The target was an AMP-binding protein from Alcanivoracaceae.

Target sequence: MILHSRRWIDHYVGEGRWGQRTLLDQFAHNRDAHPDREAVVDPPDRPDLVGTPARSLSYEAFGRAVDATAAELIRRGLAKDDIVVAQLPNIWELAMLYLAVARAGGVLTALPLQWRATDVGYVAELTGARLYIAADHAKGFDYIAMGRTLGFEQCLSLAELTAIAEGPVGPLPPVTVDANDIFTLCWTSGTESSLRACS

Starting antibody Fv: VH: EVQLEQSGAELMKPGASVKISCKATGYTYKNLLIEWIKQRPGHSLEWIGEILIEDGYPYYNEKVKGKVTFTADASSNTAYMQLSSLTSEDSAVYYCARSTFAGTYWGQGTTLTVSS VL: DIELTQSPATLSVTPGDSVSLSCRASQSVLSSLHWYQQKSHESPRLLIKYATQRMSGIPSRFSGSGSGTDFTLSINSVETEDFGVYFCQQVLRLPYTFGGGTKLDIK

Structure prediction before any mutation:
Amino acid sequence: MILHSRRWIDHYVGEGRWGQRTLLDQFAHNRDAHPDREAVVDPPDRPDLVGTPARSLSYEAFGRAVDATAAELIRRGLAKDDIVVAQLPNIWELAMLYLAVARAGGVLTALPLQWRATDVGYVAELTGARLYIAADHAKGFDYIAMGRTLGFEQCLSLAELTAIAEGPVGPLPPVTVDANDIFTLCWTSGTESSLRACS
Amino acid sequence: EVQLEQSGAELMKPGASVKISCKATGYTYKNLLIEWIKQRPGHSLEWIGEILIEDGYPYYNEKVKGKVTFTADASSNTAYMQLSSLTSEDSAVYYCARSTFAGTYWGQGTTLTVSS
Amino acid sequence: DIELTQSPATLSVTPGDSVSLSCRASQSVLSSLHWYQQKSHESPRLLIKYATQRMSGIPSRFSGSGSGTDFTLSINSVETEDFGVYFCQQVLRLPYTFGGGTKLDIK
């Protein structure tokens, strides 16, 4: 089931033909048409990864989680084009963040779980990102403890993110996409530490 | 840095309505969200709700539903709170506030006195 | 609504004493708890955000600890300028809620 969440991300984000507005519009269309169908499915090994049960969310439930999270990000002061750094497994919350950060007008950059203080610190310095969202623990490592050493203004744990996503939806503006066609940043593979926009 | 300036004190009679303003200056970010908080004399703080100034989208504490109406003027970066059908229970200091990643900024407060 | 219970309601101390103020939530708020100081005729001032993060300009004698349901504001070596009322606020779930306050009196 990791494949389902990864295939969701790969289809909407990784193919590069879908801009921020197109991603949000396509999700809204599917939510309207198929509110009860599965939108995202967790990997079956989620308990081993982060200690919580694997879930599946319908388009309606997933869309509500997106809206609640986007509204909370705005409440916390996320500005247009602010970069949010995420370090999470391929679980439903990561898929939700791609939509929620875009819905709030920000840019998500998701980092490999094996990266540690040197790499994550480099990303923080390069991007000027103020918010770091990460698993409390994944495979025995405390990402939030690490993130707090790296100069982010706020670190948000997975437990906090999930609680936000399941909470009330606050004030949320209409979707607006001016000339913003960047909503995620990708890193080159291998030994390089370089940043490029995913188109 | 964000500065919040509230309108002056109000003395009102029961049954009237009043509108309190909160003007934001020094703000360069979009999606300016203003919170409203009530404090009666000798009591704790009570969160009333919030509004996005740019689009006028409010969220209310259920306890104040029907008493309070939020509006906004995006061109002046000003939020408004209207209280209707005033009673002595509405006598309080009303604060506006703005939360950011860096902290929370508060207005100076507006004292409302409701007396017959 | 998440209820916050602060104790004690009033605390009388001599300058130089160290004190701890308690805030207990009716359900877990994780680390989403703020501490404010309010002096007479003033707006509340944010001291500690997200349980432990001291705000810029706040003296190092103030510190916050705890998570989940039990939180503590500590003041090491109280100064006369510290008198006032201290409030906790949870910011995890709407509607946000405040504790009843702890009044710090200087003996």

All structures and binding outcomes described here were predicted by a model rather than measured.

Round 1 tried VH Ser99→Lys in CDR-H3 (each chain is numbered sequentially), where serine grazed target Arg75, Arg76 and Gly77. Predicted binding was essentially unchanged, so the starting design remained the reference, the best design so far. Lysine only brushed the two arginines, apparently adding nothing useful.

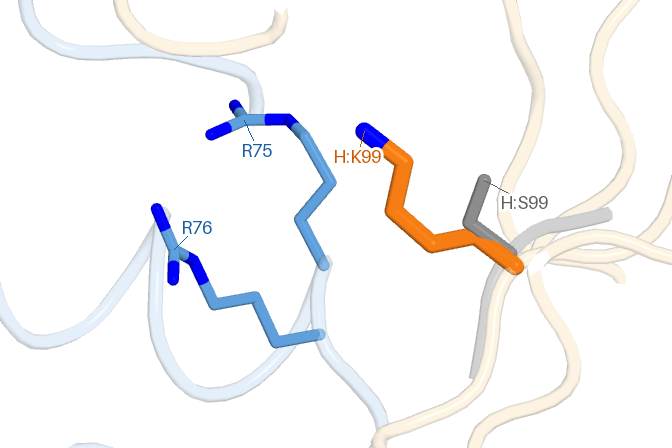
VH Ser99→Lys beside target Arg75 and Arg76, with the old side chain gray, the new one orange and target residues blue. Here and below, any dashes link polar atoms that lie close in one sampled model; the text follows the consensus of the predictions, so the two can differ.

Round 2 combined VH Glu50→Leu/Tyr59→Ile in CDR-H2. Glu50 had formed a salt bridge with target Arg75 and touched Pro171, while Tyr59 lay against target Pro168 and Pro171. The pair was computed to be highly unfavorable and was dropped. No reliable pose emerged; losing a charge pair and an aromatic surface together may have been too costly.

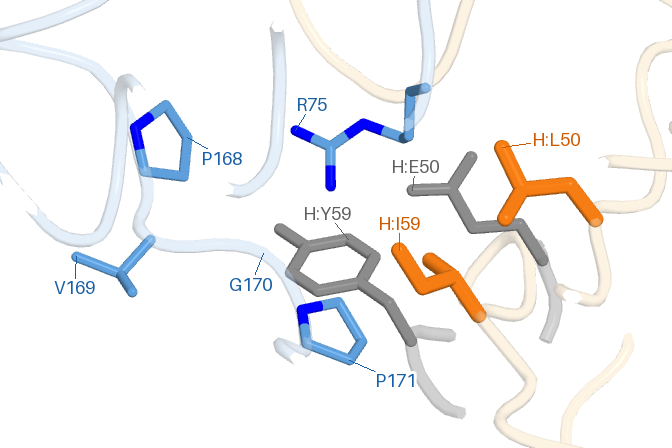
VH Glu50→Leu/Tyr59→Ile with target Arg75, Pro168 and Pro171.

Round 3 made VH Tyr57→Asp in CDR-H2, replacing a ring that rested on target Pro171, Pro173 and Pro174. The change was predicted to boost binding and entered the reference. Aspartate kept the Pro171 contact and hydrogen-bonded to the backbone of target Leu172, which probably outweighed the lost packing.

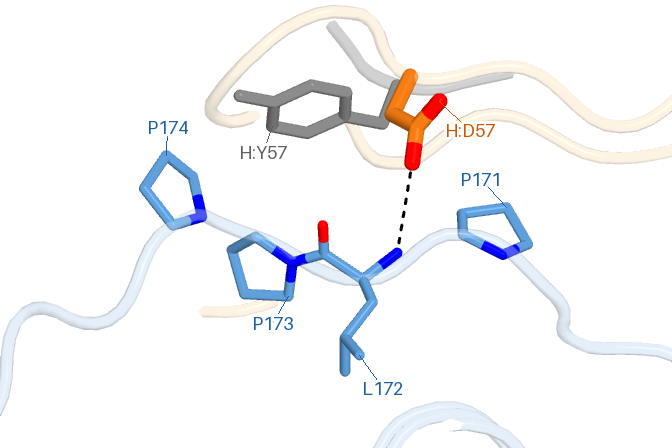
VH Tyr57→Asp along target Pro171 through Pro174.

Round 4 tested VH Leu33→Asp/Leu52→Gly. Leu33 in CDR-H1 had contacted target Arg75 and Pro171, and Leu52 in CDR-H2 had covered target Pro171 through Pro173. Predicted binding was far weaker, and the reference stood. The complex could not be modelled confidently, plausibly because the prolines lost two nonpolar partners at once.

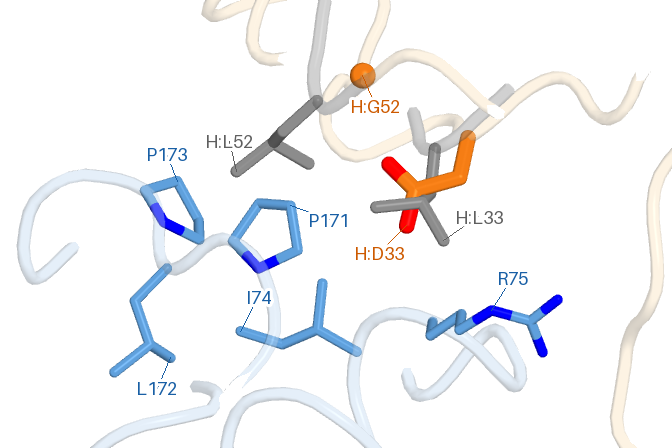
VH Leu33→Asp/Leu52→Gly near target Arg75 and Pro171 through Pro173.

Round 5 introduced VL Tyr96→Phe in CDR-L3. Tyrosine had hydrogen-bonded to target Glu72 and Arg75 while leaning on the arginine. The variant outperformed the reference in silico and replaced it. Phenylalanine retained the packing, and VL Arg93 shifted its own from target Ala163 to Pro168. Perhaps the hydroxyl's bonds had not repaid the cost of shedding water.

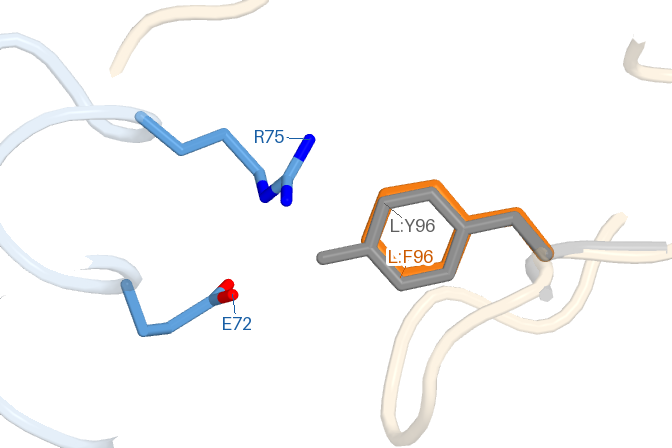
VL Tyr96→Phe beside target Glu72 and Arg75.

Round 6 tried VH Glu50→Met/Asp57→Trp. Both acids had touched target Pro171, with Glu50 bridging to Arg75 and Asp57 bonding to the Leu172 backbone. The pair was computed to be about neutral and was not kept. Methionine packed against target Arg75 and Pro171, and tryptophan against Pro171 and Leu172. VH Glu35 took over the salt bridge, which may have helped offset the lost polar contacts.

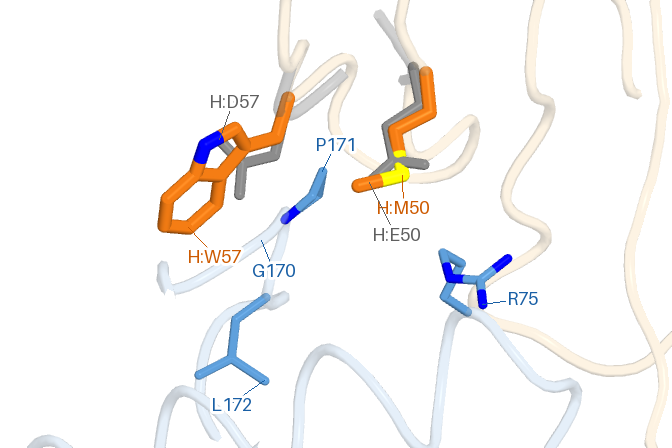
VH Glu50→Met/Asp57→Trp with target Arg75, Pro171 and Leu172.

Round 7 paired VH Leu52→Ile/VL Leu94→Trp. The former leucine had touched target Pro171 and Pro173, and the latter, in CDR-L3, target Arg75 and Pro168. These changes were expected to hurt greatly and were discarded. Isoleucine held both prolines, but tryptophan left Arg75 to lie along target Pro168 through Pro171. VH Leu33 and Tyr59 each lost a proline contact, suggesting that the bulky ring crowded its neighbors, though neither change was tested alone.

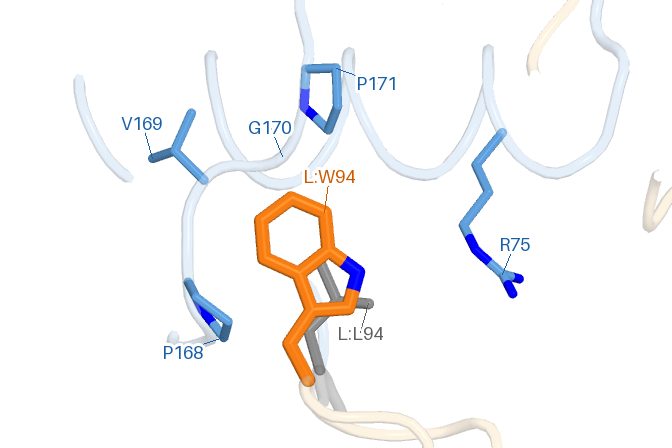
VL Leu94→Trp near target Arg75 and Pro168 through Pro171.

Round 8 made VH Asn31→Tyr in CDR-H1, where asparagine met target Ile74. Predicted binding stayed about level, leaving the reference in place. Tyrosine kept that contact, reached target Pro173 and hydrogen-bonded to Thr176. The contacts did not explain the lack of gain.

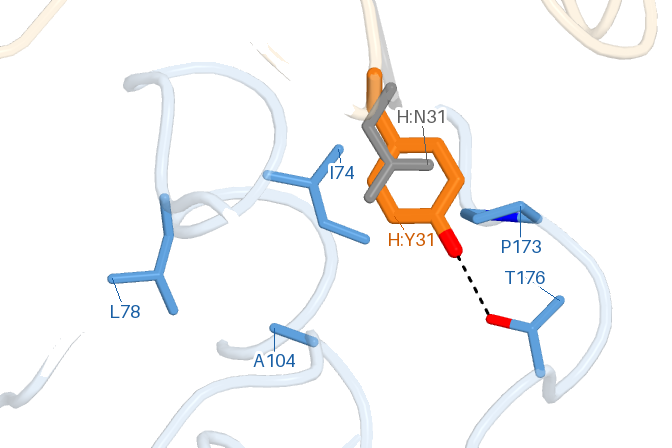
VH Asn31→Tyr with target Ile74, Pro173 and Thr176.

Round 9 tested VH Tyr29→Ser at a CDR-H1 position that had no consistent target contact in the reference. The variant performed comparably in silico and was set aside. Serine just skimmed target Ala79, suggesting that the ring had contributed little.

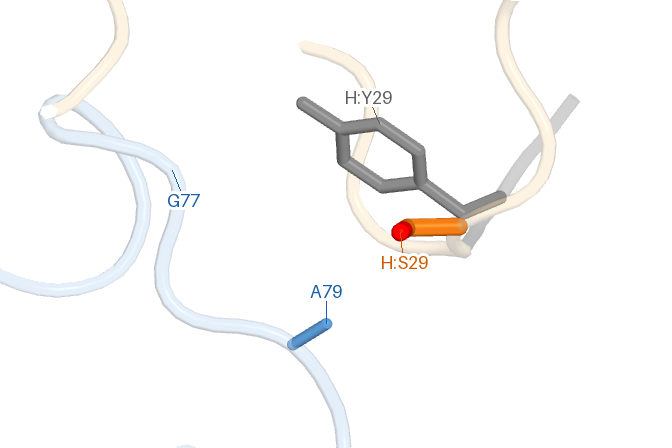
VH Tyr29→Ser near target Gly77 and Ala79.

Round 10 tried VL Phe96→His, exchanging the ring that lay against target Arg75. This was predicted to diminish binding, so phenylalanine stayed. Histidine still met Arg75, but VL Ser32 lost its hydrogen bond to target Glu160, and VL Arg93 its contact with target Pro168. Taken with the tyrosine result, this suggested a preference for a nonpolar ring.

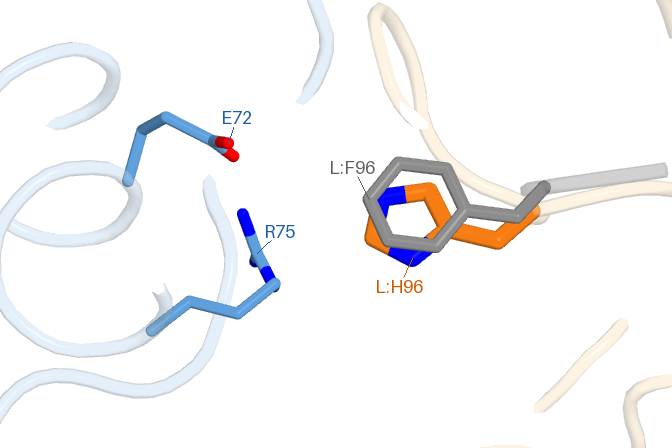
VL Phe96→His beside target Glu72 and Arg75.

Round 11 introduced VL Ser32→Tyr in CDR-L1, where serine hydrogen-bonded to target Glu160. Predicted binding was much weaker, and the change was rejected. The model found no dependable pose, possibly because a large, rigid ring could not fit against the target helix.

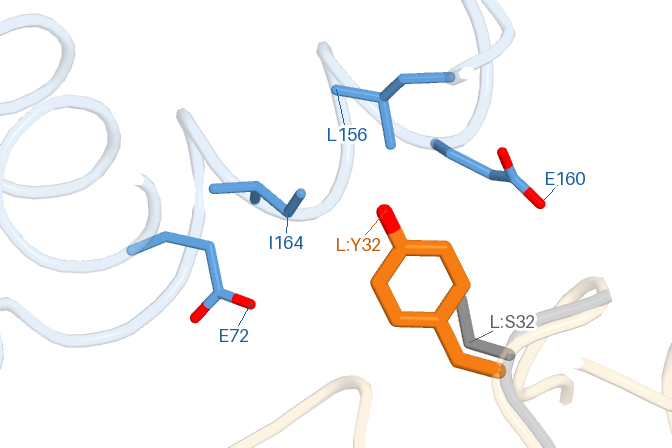
VL Ser32→Tyr among target Glu72, Leu156, Glu160 and Ile164.

Round 12 made VH Asp55→Pro in CDR-H2, where aspartate touched target Pro174. The change was expected neither to help nor to hurt and was not adopted. Proline touched target Pro173 as well, while VL Arg93 slipped off target Pro168, perhaps an even trade.

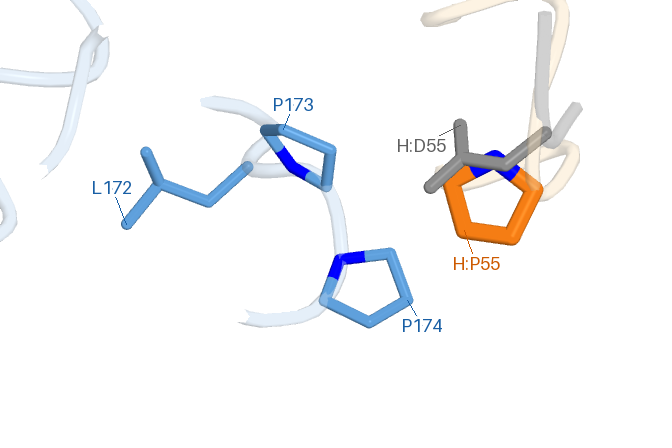
VH Asp55→Pro along target Leu172 through Pro174.

Round 13 combined VH Glu50→Leu/VL Leu30→Asn. Glu50 had paired with target Arg75 and touched Pro171; Leu30 in CDR-L1 had rested on target Ala159 and Glu160. The variant underperformed in silico and was dropped. Leucine contacted Arg75 and Pro171 while VH Glu35 supplied the salt bridge, but asparagine lost Ala159, and contacts with target Pro168 and Pro171 disappeared elsewhere. Looser packing was a plausible cause, and either change could have produced it.

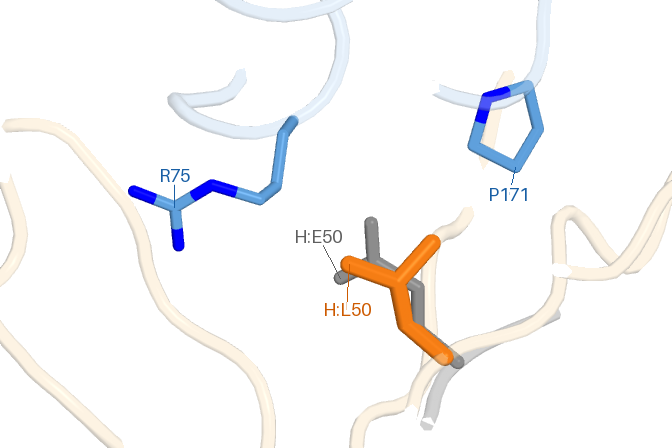
VH Glu50→Leu beside target Arg75 and Pro171.

Round 14 tested VH Phe101→Leu/VL Ser32→Gln. Phe101 in CDR-H3 had shared a backbone hydrogen bond with target Arg76 and nestled among Arg76, Gly77, Leu78, Arg130, Leu131, Glu153 and Gln154. Ser32 had bonded to target Glu160. The pair was computed to be favorable and became part of the reference. Leucine kept the backbone bond but released Gly77, Leu78 and Glu153, and VL Lys49 gained a salt bridge with that glutamate. Glutamine hydrogen-bonded to both target Arg76 and Glu160. The richer polar network probably contributed, although the credit could not be divided between the changes.

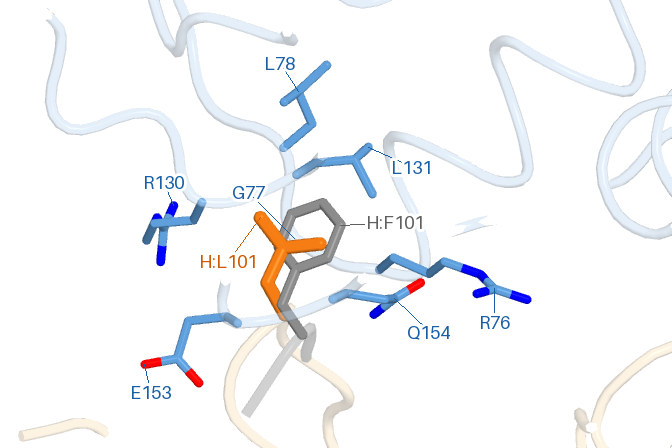
VH Phe101→Leu among target Arg76, Arg130, Leu131, Glu153 and Gln154.

Round 15 tried VH Leu52→Gln, where leucine spanned target Pro171, Leu172 and Pro173. Predicted binding was weaker, so leucine was retained. Glutamine held only Pro173, its polar amide probably a poor match for this nonpolar stretch.

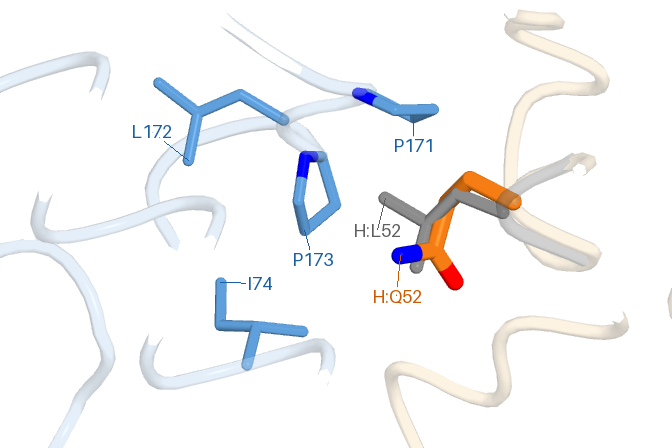
VH Leu52→Gln near target Ile74 and Pro171 through Pro173.

Round 16 paired VH Leu101→Asn/VL Leu92→Ile. Leu101 had sat against target Arg76, Arg130, Leu131 and Gln154, and Leu92 in CDR-L3 against target Ala163. The variant severely underperformed in silico and was rejected. No trustworthy pose remained to inspect. Burying an amide may have been costly, or isoleucine's branching may have disturbed its loop.

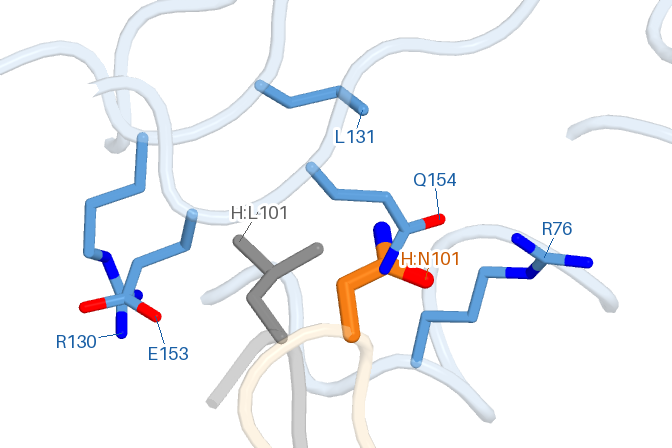
VH Leu101→Asn, laid onto the reference pose, with target Arg76, Arg130, Leu131 and Gln154.

The best design overall carried VH Tyr57→Asp/Phe101→Leu and VL Ser32→Gln/Tyr96→Phe. Its predicted binding was far stronger than that of the starting design, and its interface was modelled with confidence.

Final design: VH: EVQLEQSGAELMKPGASVKISCKATGYTYKNLLIEWIKQRPGHSLEWIGEILIEDGDPYYNEKVKGKVTFTADASSNTAYMQLSSLTSEDSAVYYCARSTLAGTYWGQGTTLTVSS VL: DIELTQSPATLSVTPGDSVSLSCRASQSVLSQLHWYQQKSHESPRLLIKYATQRMSGIPSRFSGSGSGTDFTLSINSVETEDFGVYFCQQVLRLPFTFGGGTKLDIK

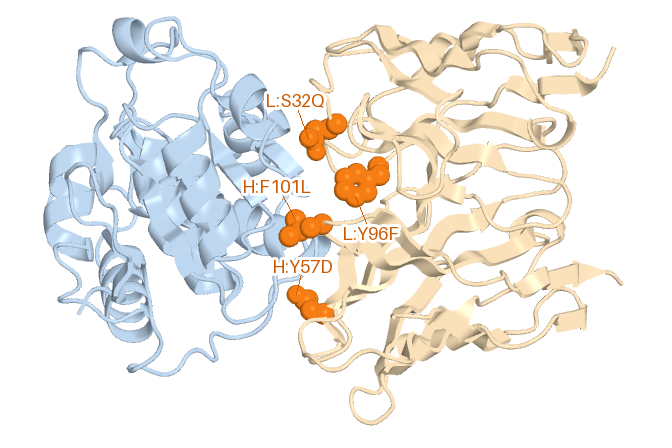
The final complex, with the target pale blue, the binder pale orange and the changed side chains as orange spheres.

The predictions favored nonpolar cover for the target's proline-rich loop, Pro168 through Pro174, from VH Leu33, Leu52 and Tyr59 and VL Leu94, with VH Asp57 accepting a backbone hydrogen bond. At target Arg75, they favored a nearby acid, VH Glu50 in the best design, and a nonpolar ring at VL position 96. Around target Arg76 and Glu160, the preferred combination was hydrophobic VH Leu101 with the flexible, hydrogen-bonding VL Gln32.

The predictions argued against polar replacements for VH Leu52 or VL Phe96, and against a bulky ring at VL position 32. Paired changes also cast doubt on polar residues at VH positions 33 and 101 or VL position 30, leucine at VH position 50, and tryptophan at VL position 94. The changes tried at VH positions 29, 31, 55 and 99 offered no computed advantage, even when they added contacts.